The starting design is a 92-residue minibinder that lays two helices against Excinuclease ABC subunit B from Aliiruegeria, whose sequence here may cover just one domain.

Target: MIPLIALLALAGCATPRESCLSTAQRELATIDKLIAETQANLARGYALQREYYTTSRVTMCAGSRRNSLAWNYCTVPETRVREEPVAIDRATEERKLRELKQTRKQAEAEAQQKIAYCEAKFPLK

Starting design: NPLLRRIARLQRQIWRLIRQKQRLIRRIQRLQRRIKRLQKQKPSPDQKIAYAKAVIELERTFQAALRIQRQERRVERRYARLMRELQRAQNQ

Predicted complex (target, then binder):
Amino acid sequence: MIPLIALLALAGCATPRESCLSTAQRELATIDKLIAETQANLARGYALQREYYTTSRVTMCAGSRRNSLAWNYCTVPETRVREEPVAIDRATEERKLRELKQTRKQAEAEAQQKIAYCEAKFPLK
Amino acid sequence: NPLLRRIARLQRQIWRLIRQKQRLIRRIQRLQRRIKRLQKQKPSPDQKIAYAKAVIELERTFQAALRIQRQERRVERRYARLMRELQRAQNQ
């Protein structure tokens, strides 16, 4: 069961061509997201810092007792996030944007080369 | 008893989901430590890219954990309902 389900899940998630193309564009997509976030910070006038933390929740869980009407309570972890506005230095953020755009030029060229490789290796039919 | 088998399947599913969530939470913690280390390094183009990749991976991992949390809650509600049905059937 588990090995078959795991294999089916992998096959259903992406084809080899799609996986190759996604990987080829990963760095470019990362840079594009950073550019968008930096632009948003400049437009807003502040940045949003995300803090991830874990809390506990009590829930009904299965005990080891068979055929019991009683049920057990367990503590399970829950992950949460909060956003906090933080000040930005506009000049610093503008410099960051310029540097990201410059870096994007190289990342785009590399992505184009990797995309060409993916298309040659996994052609459409 | 078909009700007991359904309850047992839900019980196993809940534990699988809890284990999956715990693995994702541990990964979140590792990524947070990596981000902290990257923030202490001298700024460079490579450091900025590594930092950005870690932040994006952290958000992706958090979203995966949230999906598991939602699924866990749904299965827990079904489990609770079936346990109440079992209790009612045994009181007849």

Both binder helices meet the target's strands around Y52, R57 and P77 to V81. The second also reaches the target's helices at one end and its loops at the other. All structures and outcomes described here are computed predictions, plausible but not checked by measurement. Each trial mutates the best binder so far, called the reference, and its mutations carry forward only if it becomes the new reference.

Will the target be bound less tightly after R73->Y + E76->H? Yes, less tightly, according to the prediction. Binder R73 forms a salt bridge with target E78, while binder E76 pairs with target R57 and hydrogen-bonds to target T59. The variant cannot be placed reliably, so its contacts are unknown, but removing these complementary charges is a plausible cause.

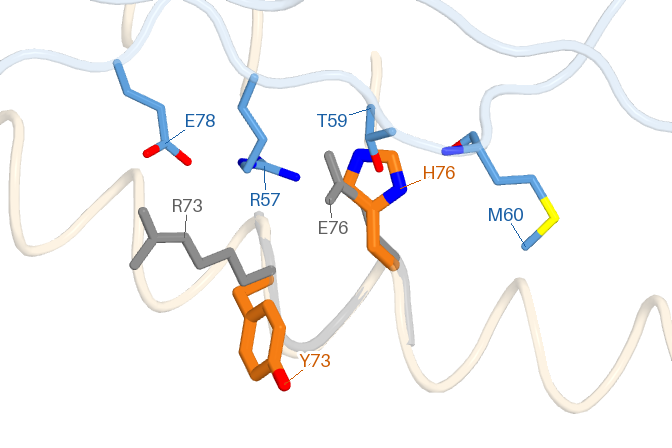
R73->Y + E76->H laid onto the reference pose, with old side chains gray, new ones orange and target R57, T59, M60 and E78 blue. Only one of the repeated predictions is pictured each time, with dashes for its possible hydrogen bonds; the text counts only contacts that most of the models share.

What does Q11->F + F62->N do to binding? Predicted binding is about unaltered. Binder F62 rests against target Y52, T79, R80 and V81, of which asparagine keeps only Y52. Binder F11 adds target M60 to that position's contact with target A62. The pose shifts and binder Q63 and L66 find new partners, which may offset the lost ring.

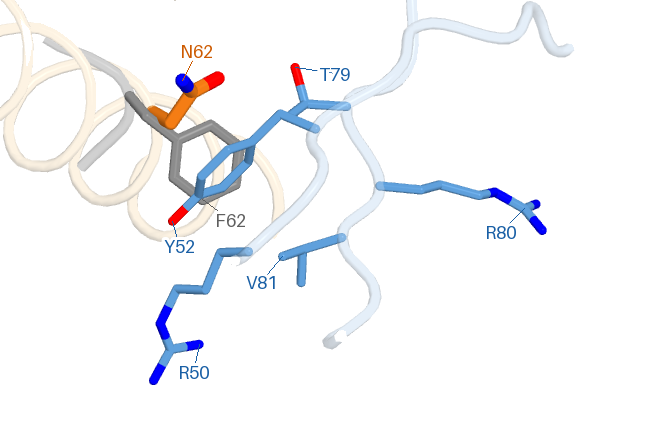
F62->N beside target R50, Y52, T79, R80 and V81.

Does the L66->Q + Q69->E variant lose affinity? No, it is predicted to gain affinity and becomes the reference. Binder L66 only grazes target T79, whereas glutamine's amide hydrogen-bonds to its backbone. Binder position 69 gives up its own bond to that backbone and stays against target E78, despite now sharing its charge. Position 66 may be the better place for this bond, though neither mutation is tested alone.

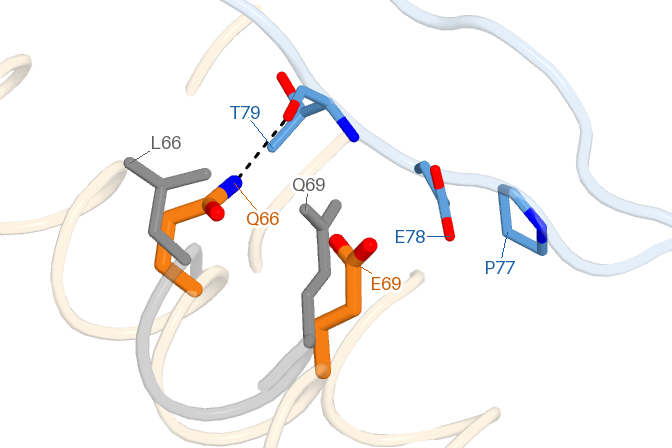
L66->Q + Q69->E beside target P77, E78 and T79.

Is I28->Q + E72->D worth synthesizing for tighter binding? Probably not; modelled binding looks unchanged. Binder Q28 keeps isoleucine's contact with target Y52 and adds a hydrogen bond to target T79. The shorter acid at binder 72 still pairs with target R57, so both replacements appear to cover the old roles.

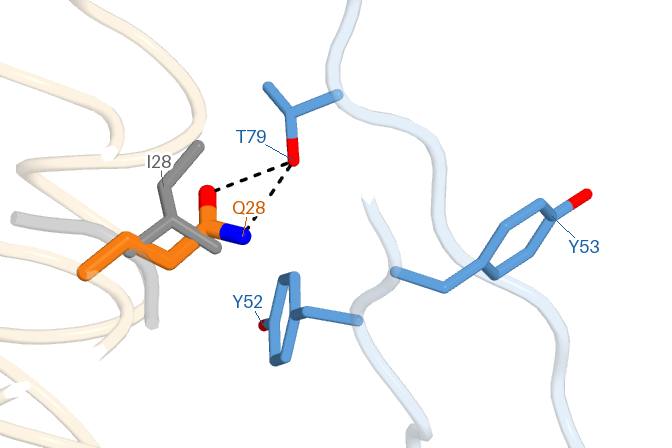
I28->Q near target Y52, Y53 and T79.

Will the target be held less tightly after I25->F + Q39->A? Yes, a looser hold is predicted. Binder I25 lies against target P77, while the larger phenylalanine meets target Y53, T54 and T79 instead. Binder 39 has no lasting contact in either form. The ring may suit this spot poorly, although it touches more of the target.

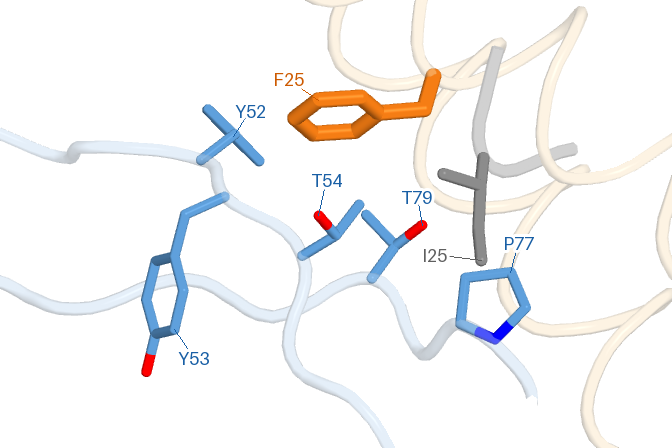
I25->F among target Y52, Y53, T54, P77 and T79.

What is the binding consequence of K48->Y + A80->R? Predicted binding is enhanced, and this variant becomes the reference. Binder 48 trades a salt bridge with target E99 for contact with target K96 and L100, whose hydrocarbon portions can support an aromatic ring. At binder 80, arginine lies against target M60, which alanine scarcely reaches. Better packing at either site could explain the gain.

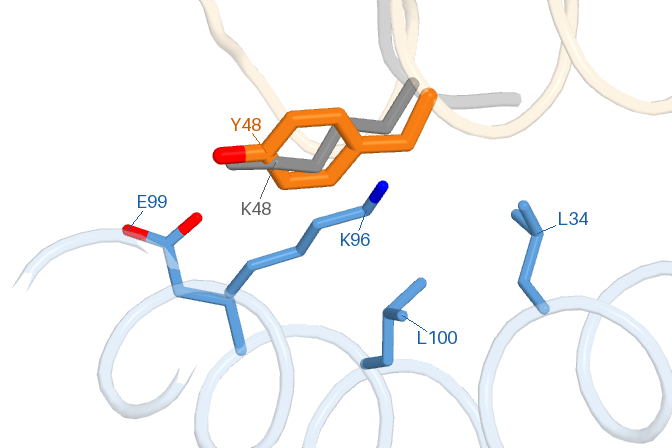
K48->Y near target L34, K96, E99 and L100.

Does L58->M + E69->Q cost affinity? No, computed affinity is about preserved. Methionine at binder 58 meets target Y52 just as leucine does. Binder 69 exchanges the salt bridge it now has with target R80 for a hydrogen bond to the backbone of target T79, apparently an even trade.

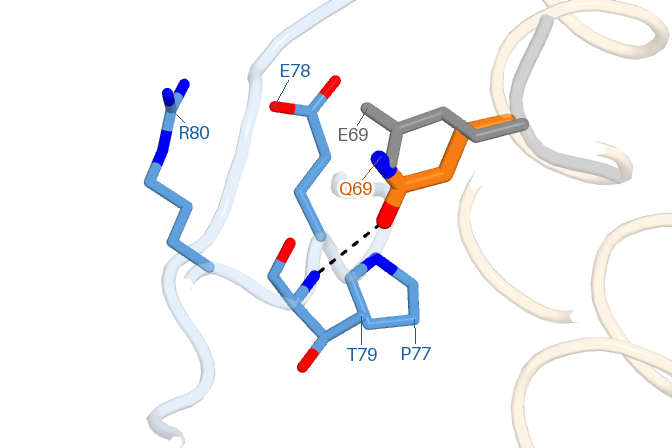
E69->Q beside target P77, E78, T79 and R80.

Is Q39->K + F62->I worth making if tighter binding is the goal? No, it is expected to bind worse. Isoleucine at binder 62 keeps target Y52 and V81 but loses target T79 and R80, and binder E69 loses its salt bridge. Binder 39 only brushes target Q49 either way. Lost packing may matter here, whereas the earlier asparagine came with a shifted pose and a different partner mutation that could compensate.

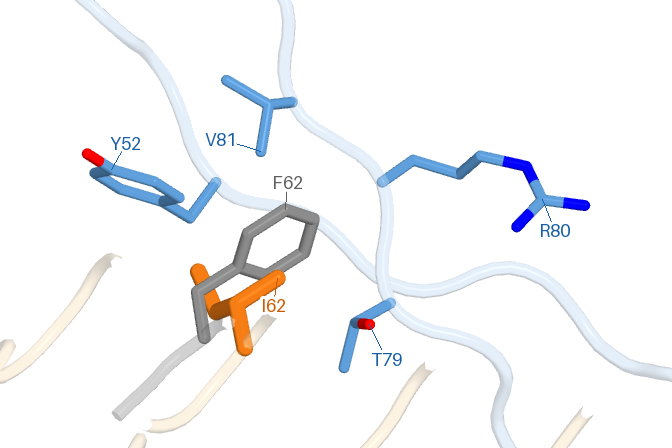
F62->I among target Y52, T79, R80 and V81.

Will the target be bound less tightly after Q39->N + K53->S? No, about equally tightly in the model. Binder 39 loses a faint touch on target Q49, and binder 53 gains one on target T30. Neither position seems to contribute much to the reference interface.

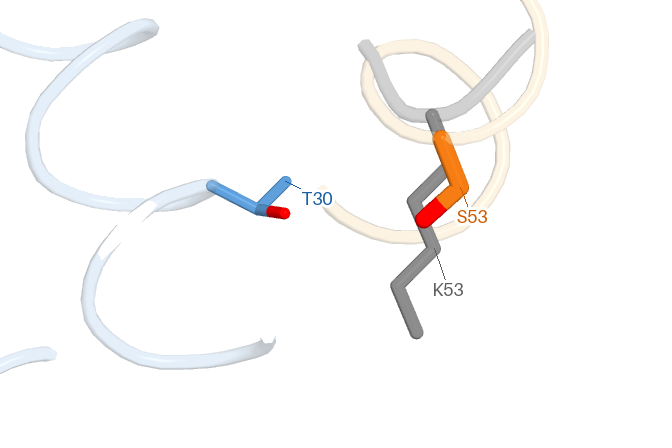
K53->S near target T30.

How does K21->F + I56->E affect binding? Predicted binding is reduced. Binder K21 hydrogen-bonds to the backbone of target P77. Phenylalanine spreads over target P77, E78 and T79, but its ring cannot donate that bond. Binder 56 switches from nonpolar contact to a hydrogen bond with target T30, and binder I28 leaves target Y52. The lost backbone bond is one possible cause.

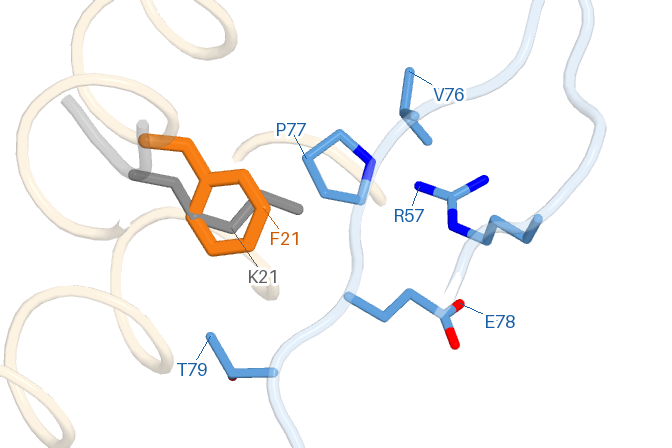
K21->F near target R57 and V76 to T79.

Does the K21->R + E69->Q variant lose affinity? Yes, a loss is predicted. Binder R21 keeps the backbone bond to target P77 but no longer nestles against it. Binder Q69 hydrogen-bonds to target E78 instead of pairing with target R80, and binder I28 again leaves target Y52. Since E69->Q is tolerated alongside L58->M, suspicion falls on the bulkier arginine.

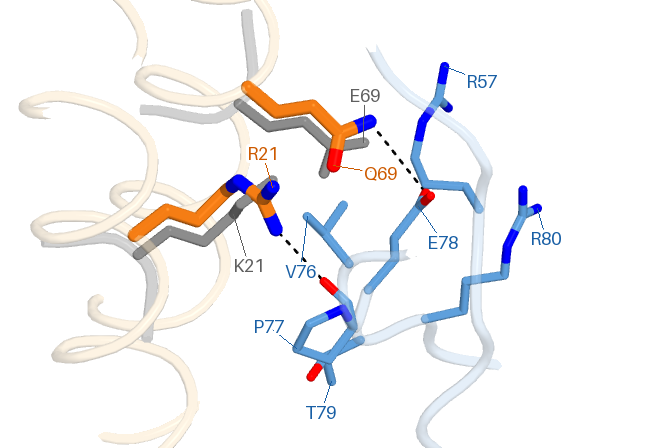
K21->R + E69->Q near target R57 and V76 to R80.

Would E59->P + Q87->L be worth synthesizing for a tighter hold? No, the model suggests it binds worse. Binder E59 forms a salt bridge with target R50, whereas proline merely skims target Y52 and, lacking a backbone NH, may disturb the helix. A new contact between binder L87 and target W71 apparently cannot compensate.

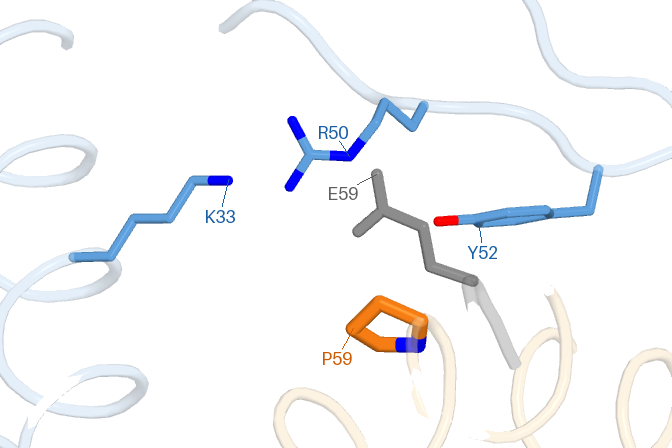
E59->P near target K33, R50 and Y52.

Will I18->F + K21->Y loosen the hold on the target? Yes, weaker binding is predicted. Binder F18 keeps target V76 and adds target T59 and C61. Binder Y21 bonds to the target backbone at T79 rather than P77, and binder I28 loses target Y52. That loss accompanies all three replacements of binder K21, suggesting that larger groups disturb the first helix's fit, though none is tested alone.

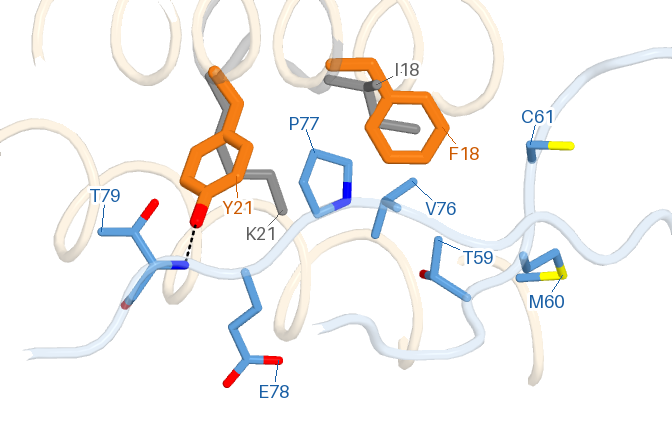
I18->F + K21->Y near target T59 to C61 and V76 to T79.

What does I28->V + Q32->R mean for binding? Computed binding is reduced. The shorter valine at binder 28 no longer reaches target Y52. Binder Q32 lies against that tyrosine and hydrogen-bonds to its backbone, while arginine hardly meets it. Binder Q66 also loses its backbone bond to target T79, so poorer anchoring on the strands probably contributes.

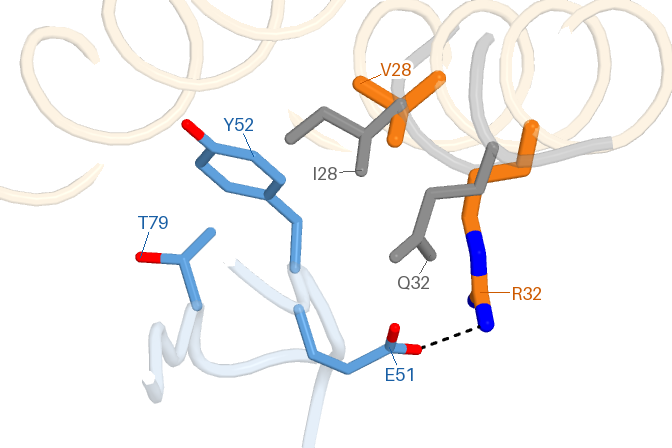
I28->V + Q32->R beside target E51, Y52 and T79.

Does the I56->E + Q87->I variant lose affinity? No, it gains predicted affinity and becomes the reference. Binder 56 goes from resting on target T30 to lightly brushing target T30 and K33. Binder 87, previously without a stable partner, just reaches target W71. These faint contacts do not explain the gain.

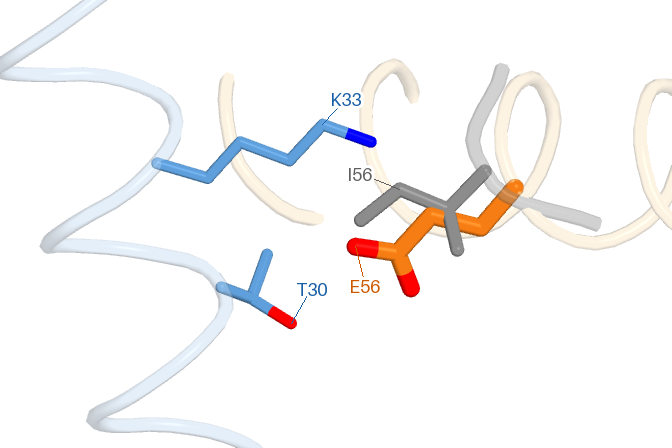
I56->E beside target T30 and K33.

Is I25->F + F62->Y worth making for tighter binding? No, it is predicted to bind worse. Tyrosine at binder 62 retains all of phenylalanine's partners, while binder F25 again leaves target P77 for target Y53 and T54. Both trials containing I25->F fare worse, which points to that mutation without clearing the tyrosine.

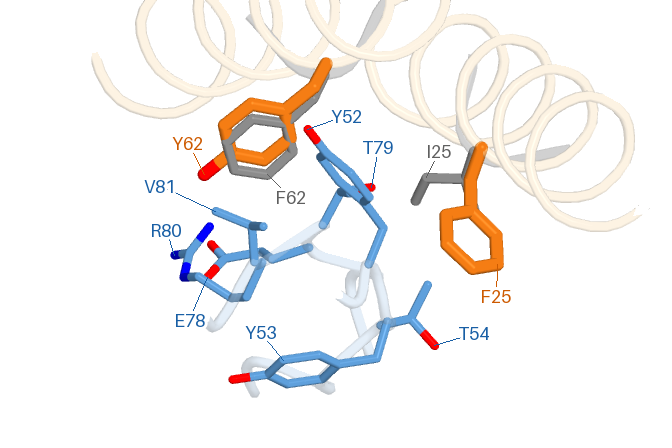
I25->F + F62->Y among target Y52 to T54 and E78 to V81.

The best design carries K48->Y + I56->E + L66->Q + Q69->E + A80->R + Q87->I. It is predicted to be far better than the start, and its interface is modelled with confidence.

Final design: NPLLRRIARLQRQIWRLIRQKQRLIRRIQRLQRRIKRLQKQKPSPDQYIAYAKAVEELERTFQAAQRIERQERRVERRYRRLMRELIRAQNQ

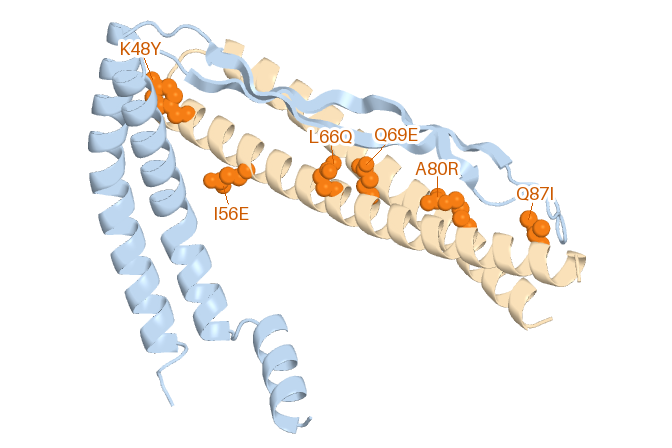
The final complex, with the target pale blue, the binder pale orange and side chains that differ from the start as orange spheres.

The predictions favor a binder that combines nonpolar contact on the target's strands with hydrogen bonds to their backbone. Binder K21, Q32 and Q66 supply those bonds, to target P77, Y52 and T79 respectively. Binder I25 covers target P77 and T79, while binder I28, L58 and the aromatic F62 gather around target Y52. Acids at binder 59, 72 and 76 complement target R50 and R57, and binder R73 pairs with target E78. Toward the ends of the second helix, the favored binder residues come as pairs: Y48 with R80, and E56 with I87.

Similar side chains appear tolerated at binder 58, 69 and 72. Although every trial changes two residues, the predictions argue against bulkier groups at binder 21 and 25, proline at 59, isoleucine at 62, valine at 28 combined with arginine at 32, and removing the charges at 73 and 76 together.